# Designing a nanobody against a DUF4911 protein

The target is a DUF4911 domain-containing protein from Bacteria candidate phyla.

Target sequence, possibly a single domain: MKNPVEPPEDTVALFVEMNEKDVHFLEMIIIAYDGVAHLRRDWFERDGRRFFKILVSPDLVDELRRILDNTKKYIQIGEIRTSL

Starting nanobody, numbered sequentially: QVQLQESGGGLVQAGDSLRLSCTTSGSPFRIASSGWFRQAPGEEREFGASITRSGRTKYADSVKGRFTISRDNAKNTVYLQMNSLKAEDTAVYYCAAISPRGGTDGNPGIYWGQGTQVTVSS

Predicted complex (target, then binder):
Amino acid sequence: MKNPVEPPEDTVALFVEMNEKDVHFLEMIIIAYDGVAHLRRDWFERDGRRFFKILVSPDLVDELRRILDNTKKYIQIGEIRTSL
Amino acid sequence: QVQLQESGGGLVQAGDSLRLSCTTSGSPFRIASSGWFRQAPGEEREFGASITRSGRTKYADSVKGRFTISRDNAKNTVYLQMNSLKAEDTAVYYCAAISPRGGTDGNPGIYWGQGTQVTVSS
Repeated sequence: MKNPVEPPEDTVALFVEMNEKDVHFLEMIIIAYDGVAHLRRDWFERDGRRFFKILVSPDLVDELRRILDNTKKYIQIGEIRTSL
Repeated sequence: QVQLQESGGGLVQAGDSLRLSCTTSGSPFRIASSGWFRQAPGEEREFGASITRSGRTKYADSVKGRFTISRDNAKNTVYLQMNSLKAEDTAVYYCAAISPRGGTDGNPGIYWGQGTQVTVSS
């Protein structure tokens, strides 16, 4: 279903530049942290670069950023943005 | 020390089935996510299938409907049942396991098996 649904109140979006081939691996990591965030499979393109949306509670943004920084050891993660 | 032991690879004919196993031992933390990846010669490692501790599964489009991932929590074992094998499925298959606290400094523990060769001939 692609109907626009507003995100829940108090939800922050991070847009993570990464290769589509690594999305399943990142999802496995995120799920291991007991629902810290929700990784969307849809991607967005800007200037030839591909971004994947992660929805996270404001209270957990710092934890998610730490997880993403650590994940850079295993896969290429580029820019992390709050908007496109 | 966390160890992943893969088994079940081999040489088969197109149309055959194989079942891969991956047993995890030595982890002081629960394994929360497990999966199978594969790498054909000259190719990048590609996702095949994943399963969570609760049993939720995901599959790459290229194997959906033919491969089934499952787990036996009592044996700390994850399986990949591969049916209707094709020459394109020829690859080294790697088991992966993720523990949220298995690494240094509270980082995730990310563990890979050594790989098992699957060769499908026509």

Every structure and binding outcome here is computed; none has been measured.

## The face around target M28

Trial 1. Is the binder's G35D variant stronger or weaker than the current lead, our starting design?

Prediction: Much weaker. G35, in CDR1, only grazes the target's M28, and with aspartate there the complex cannot be modelled reliably. A charged group probably fits poorly so near a greasy methionine.

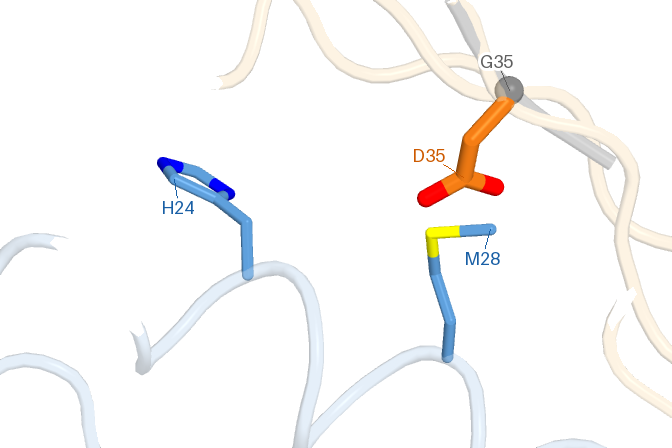
G35D laid onto the earlier pose near target H24 and M28, with the old side chain gray, the new one orange and target residues blue. Here and below, any dashes link polar atoms that lie close in one sampled model; a bond that most other predictions lack is treated as absent in the text.

Trial 2. What would you expect from R56Y?

Prediction: Roughly unchanged binding. This CDR2 arginine brushes the target's I31, and tyrosine rests against it more fully. The extra contact apparently adds little, and R56 stays.

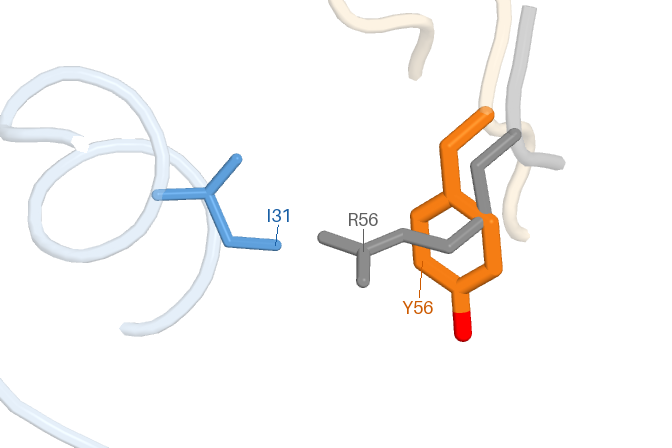
R56Y beside target I31.

Trial 3. Which way does binding move with K58L+D105R+I110L?

Prediction: It stays about flat. In CDR2, L58 gives up a salt bridge to target E27 but also removes a like charge near target R41. In CDR3, R105 skims target R66, while L110 keeps target F25 and Y74 and loses I29. Gains and losses may cancel, and the lead is unchanged.

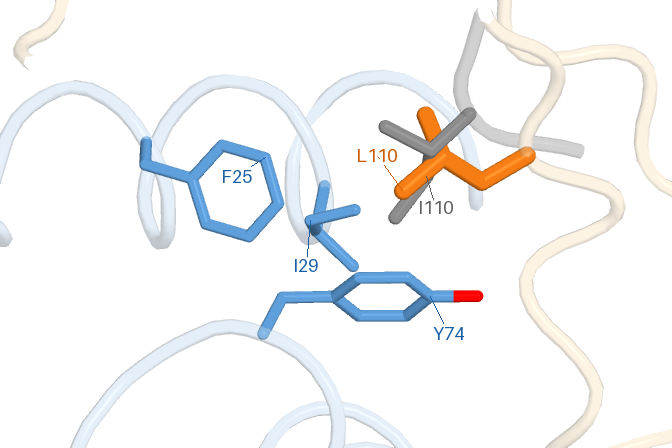
I110L with target F25, I29 and Y74.

## CDR3 and the target's helices

Trial 4. Is binding preserved with N107S?

Prediction: Yes, essentially. N107 hydrogen-bonds to the target's N70, whereas the shorter serine loses that bond and only grazes target Y33. The bond seems dispensable here, though N107 is retained.

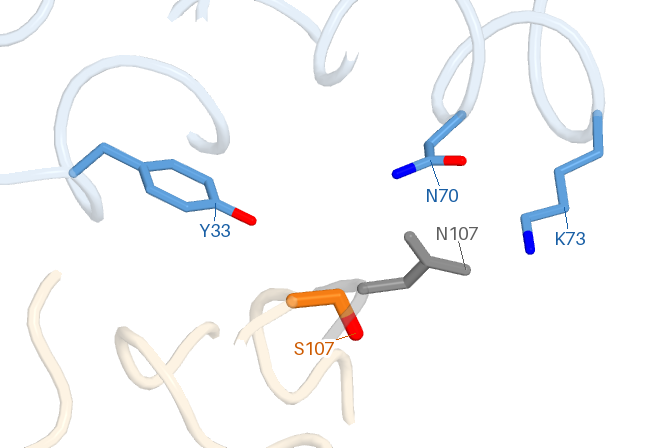
N107S near target Y33, N70 and K73.

Trial 5. Judge G106A+N107S+P108N: does binding drop?

Prediction: Yes, it drops, and no dependable pose emerges. In the lead, G106 lies lightly against target Y33 and R66, and P108 leans on Y33. Since N107S alone was tolerated, suspicion falls on the other replacements or their combination, which may reshape the loop.

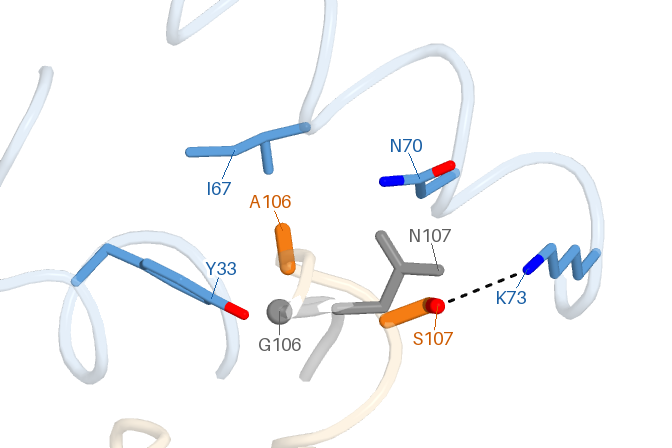
N107S and G106A near target Y33, I67, N70 and K73.

Trial 6. Does S33V+I98E+P100A make a stronger or weaker binder?

Prediction: Weaker, with the pose left uncertain. In the lead, CDR1's S33 hydrogen-bonds to the backbone of target M28, I98 covers target M28 and I29, and P100 meets target A32 and Y33. Glutamate looks ill-suited to that nonpolar patch, but the replacements cannot be separated.

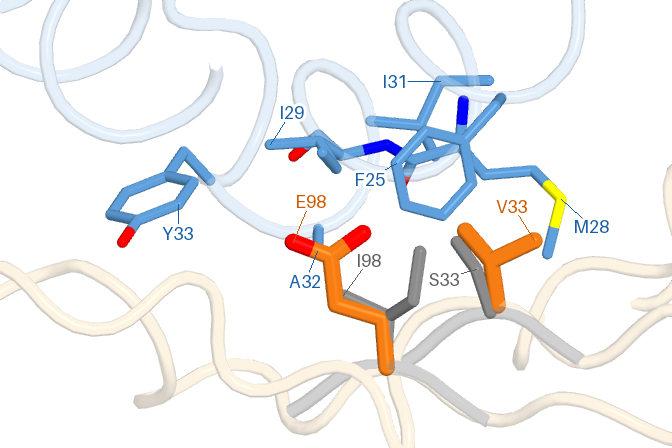
I98E and S33V laid onto the earlier pose near target M28, I29 and A32.

Trial 7. What should we expect from I98D alone?

Prediction: Much weaker binding, again without a trustworthy pose. This time position 98 is isolated. Burying a carboxylate against target M28 and I29 would strip away its water and offer no partner, a likely reason for the loss.

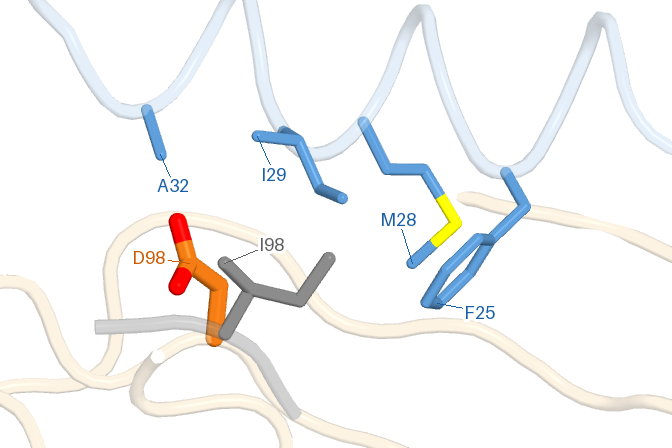
I98D laid onto the earlier pose near target M28 and I29.

Trial 8. In which direction does P108F move binding?

Prediction: Upward. Proline reached only the target's Y33. Phenylalanine settles among target I29, Y33, I67, N70, T71 and Y74, and its backbone hydrogen-bonds to Y33. The ring appears to fill a largely hydrophobic pocket between helices, and this variant becomes the current lead.

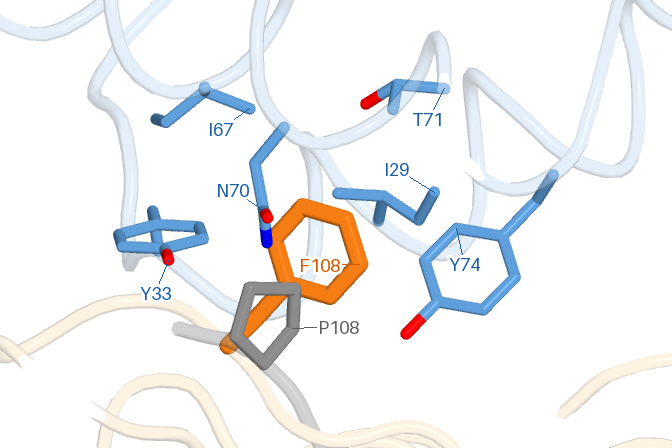
P108F among target I29, Y33, I67, N70, T71 and Y74.

Trial 9. Does binding survive A32L+F108D+I110V intact?

Prediction: No, it is reduced. The binder's L32 still meets the target's A32, but D108 abandons most of the pocket, touching target N70 and forming a salt bridge with K73. The smaller V110 holds only target Y74. The new charge pair probably cannot repay so much lost nonpolar contact, and we keep the P108F design.

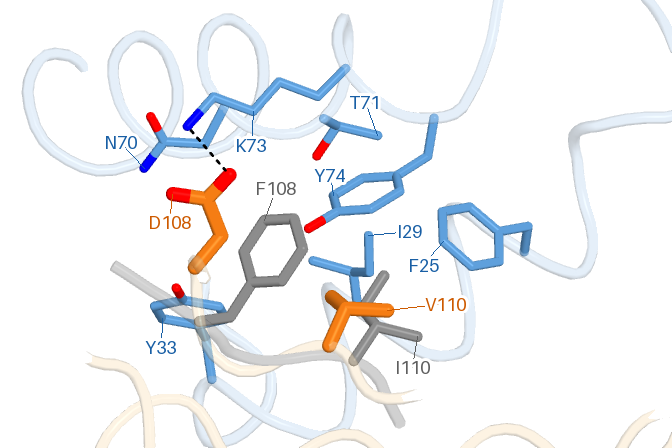
F108D and I110V near target F25, I29, N70, K73 and Y74.

Trial 10. Consider G102R+G106W+I110L: does binding fall?

Prediction: No, it climbs sharply. R102 lies against target Y33 and hydrogen-bonds to the backbone of D34, where glycine made no lasting contact. W106 spreads across target Y33, V36, E63, R66 and I67, its backbone bonding to Y33 and N70. L110 keeps target F25 and Y74.

The binder's backbone also gains bonds at 101, 105 and 107, while losing those at 100 and 108. Large side chains replacing glycines plausibly anchor the loop, though no single replacement can be credited. All three enter the current lead.

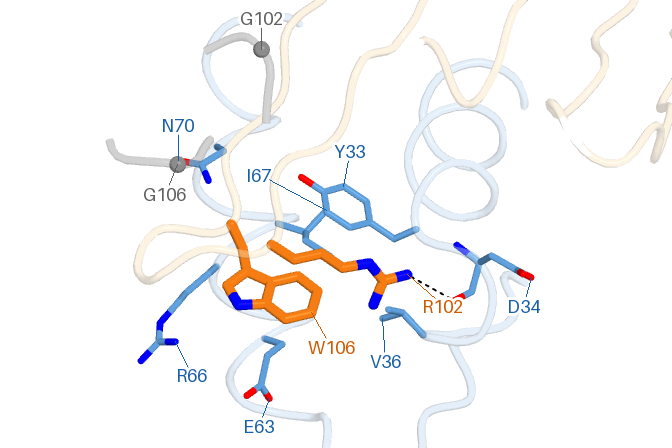
G106W and G102R near target Y33, D34, E63, R66 and I67, with the old binder laid onto the new pose.

Trial 11. Is the I98L variant stronger or weaker than this lead?

Prediction: Much weaker. I98 now rests on the target's A32, and with leucine no reliable pose is found. Both residues are hydrophobic and equal in size, so their different branching may matter in this setting. The contacts alone do not explain it.

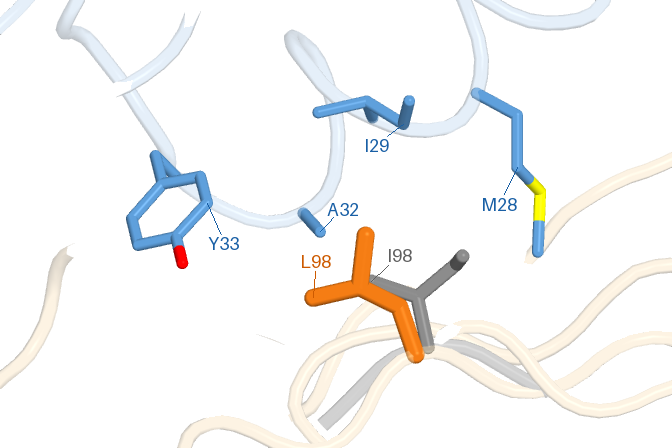
I98L near target M28, I29, A32 and Y33.

## CDR1 and CDR2 alongside CDR3

Trial 12. What would you expect of S50F+T52L+F108L?

Prediction: Much weaker binding. In CDR2, F50 adds target E27 to serine's contact with M28, and L52 stays on target I31. L108 still occupies the pocket, but the binder's R101 and R102 lose their hold on target Y33 and D34. Added CDR2 bulk or the missing ring at 108 may shift the loop, and the lead stands.

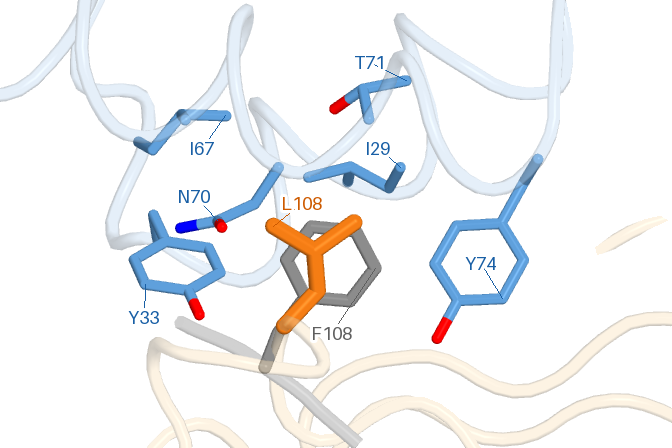
F108L among target I29, Y33, I67, N70, T71 and Y74.

Trial 13. Where does S33A+A96G+W106F take binding?

Prediction: Steeply downward. A33 cannot make serine's hydrogen bond to target M28, and G96, at the base of CDR3, grazes M28 as alanine did. F106 keeps most of tryptophan's contacts but misses target V36, and R102 loses its bond to target D34. A smaller ring or a looser loop base could be responsible; none of these is adopted here.

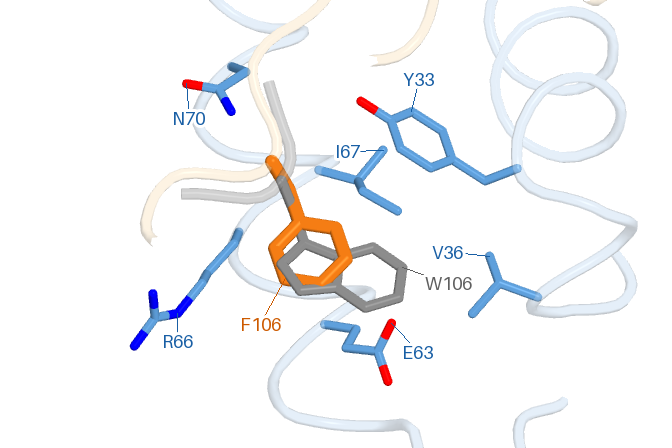
W106F near target Y33, V36, E63, R66 and I67.

Trial 14. Is binding maintained with S50Y+R56G+F108L?

Prediction: No, it is reduced. Y50 hydrogen-bonds to target E27 and reaches I31, G56 loses arginine's light contacts, and L108 remains in the pocket. R102 trades its bond to target D34 for a salt bridge with E63, and W106 loses its backbone bond to target Y33. As in trial 12, a large residue at 50 accompanies F108L, so neither can be singled out. The lead is unchanged.

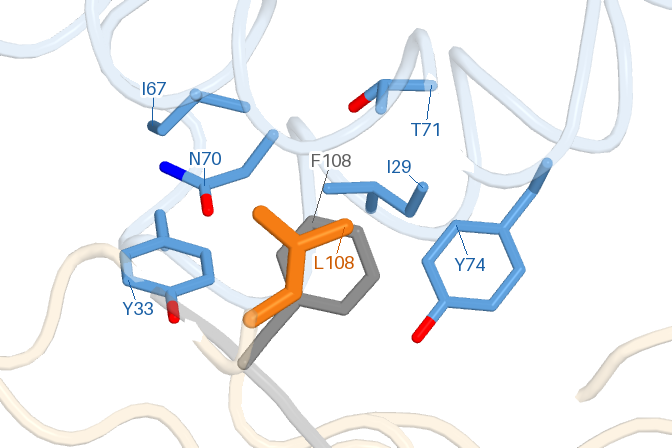
F108L among target I29, Y33, I67, N70, T71 and Y74.

Trial 15. Weigh up S33A+K58L+T104P: does binding drop?

Prediction: No, it rises. L58 sheds both the salt bridge to target E27 and the repulsion from R41, and lies against E27 and I31. The binder's A33 loses its hydrogen bond but stays on target A32, while P104 skims target R66 as threonine did.

K58L brought no gain in trial 3's combination and S33A was part of trial 13's loss, so context evidently counts. Proline may stiffen CDR3, but its effect is not isolated. This variant becomes the current lead.

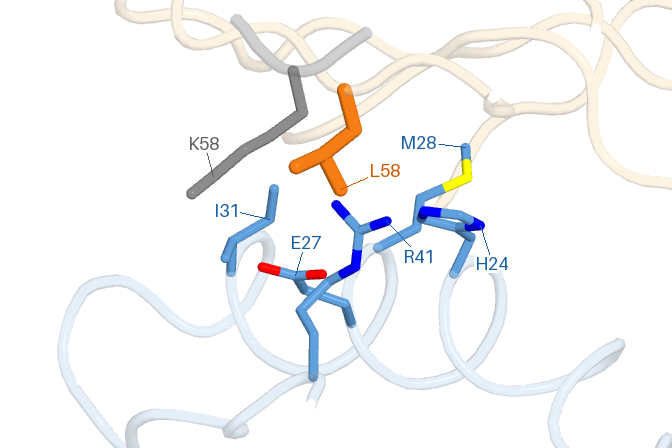
K58L near target E27, I31 and R41.

## The loop around target Y33

Trial 16. Is I98L+P100V+G109H stronger or weaker than the current lead?

Prediction: Neither, about on par. L98 moves from target M28 and A32 to I29, V100 keeps target Y33 but loses A32, and H109 brushes target Y74. The binder's F47 and L58 pick up target M28. Leucine at 98, so costly in trial 11, is tolerated here, perhaps because its neighbours rearrange. The lead stays.

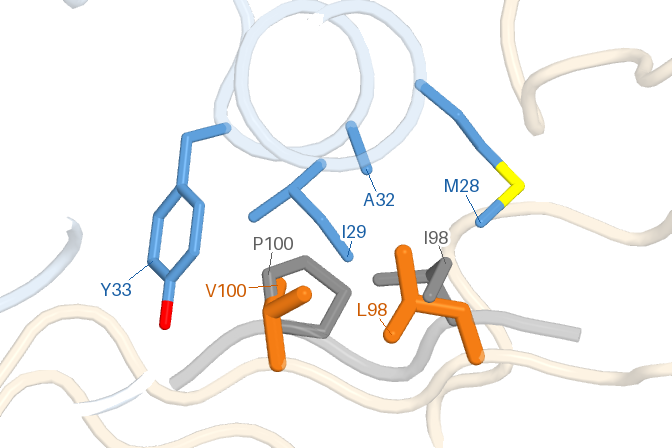
I98L and P100V near target M28, I29, A32 and Y33.

Trial 17. What do you expect from R102Y+W106H+N107Y?

Prediction: Much weaker binding. Y102 still touches target Y33 but lacks arginine's bonds to the backbone of Y33 and D34. The smaller, more polar H106 no longer packs against Y33, and Y107 gives up target N70 and K73. These losses probably loosen the loop's grip together, so the variant is set aside.

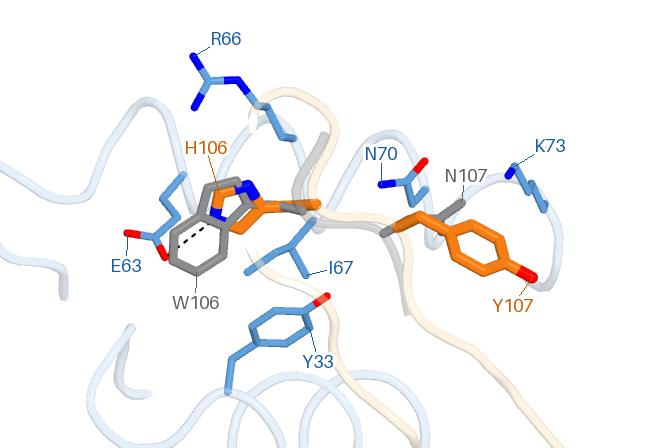
W106H and N107Y near target Y33, I67, N70 and K73.

Trial 18. Which way does N107D move binding?

Prediction: Nowhere much. Aspartate turns a hydrogen bond with target K73 into a salt bridge and keeps the contacts with Y33 and N70. A charge pair that is probably exposed to water may offer little advantage, and N107 remains.

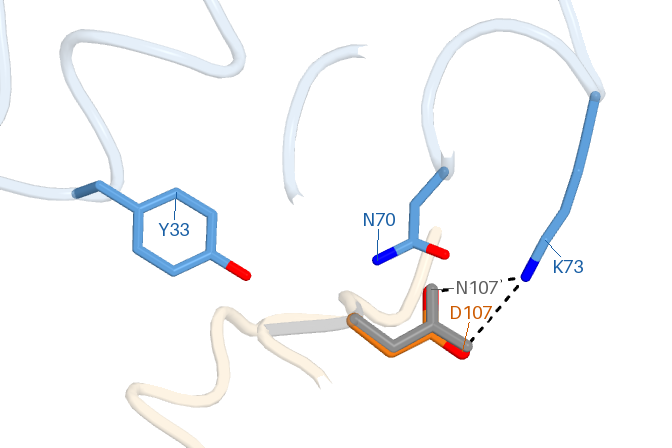
N107D with target Y33, N70 and K73.

## What this target wants

The best design comes from trial 15 and carries S33A+K58L+G102R+T104P+G106W+P108F+I110L. It is predicted to bind far better than the start, with a confidently modelled interface.

Final sequence: QVQLQESGGGLVQAGDSLRLSCTTSGSPFRIAASGWFRQAPGEEREFGASITRSGRTLYADSVKGRFTISRDNAKNTVYLQMNSLKAEDTAVYYCAAISPRRGPDWNFGLYWGQGTQVTVSS

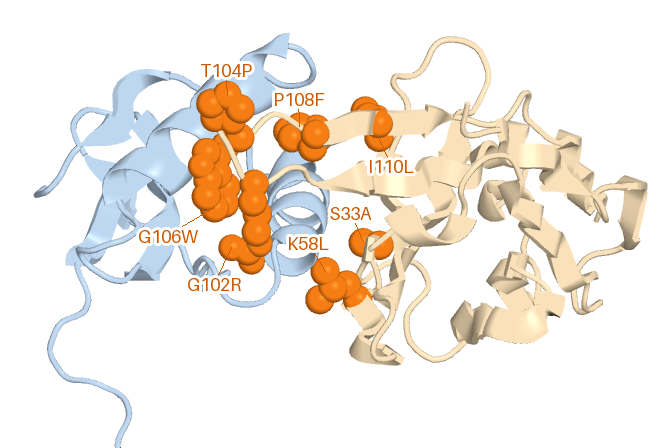
The final complex, target pale blue and binder pale orange, with side chains that differ from the start as orange spheres.

The predictions favor a CDR3 that grips the target around Y33. The clearest single gain is phenylalanine at binder position 108, in the pocket lined by target I29, Y33, T71 and Y74. They also favor tryptophan at 106 against target I67 and R66, with arginine at 102 bonding to the target's backbone, although these were only tested in combinations.

The target's F25, M28, I31 and A32 suit mostly nonpolar partners: the binder's F37, L58, I98 and L110. Isoleucine is the safest choice at 98, since leucine depends on context. Position 107 accepts small polar residues, and 56 tolerates arginine or tyrosine.

The predictions argue against acidic residues at binder positions 35 and 98. Less directly, they discourage aspartate or leucine at 108, smaller rings at 106 and bulky aromatics at 50. Covering the target's hydrophobic surface appears to count for more than adding salt bridges.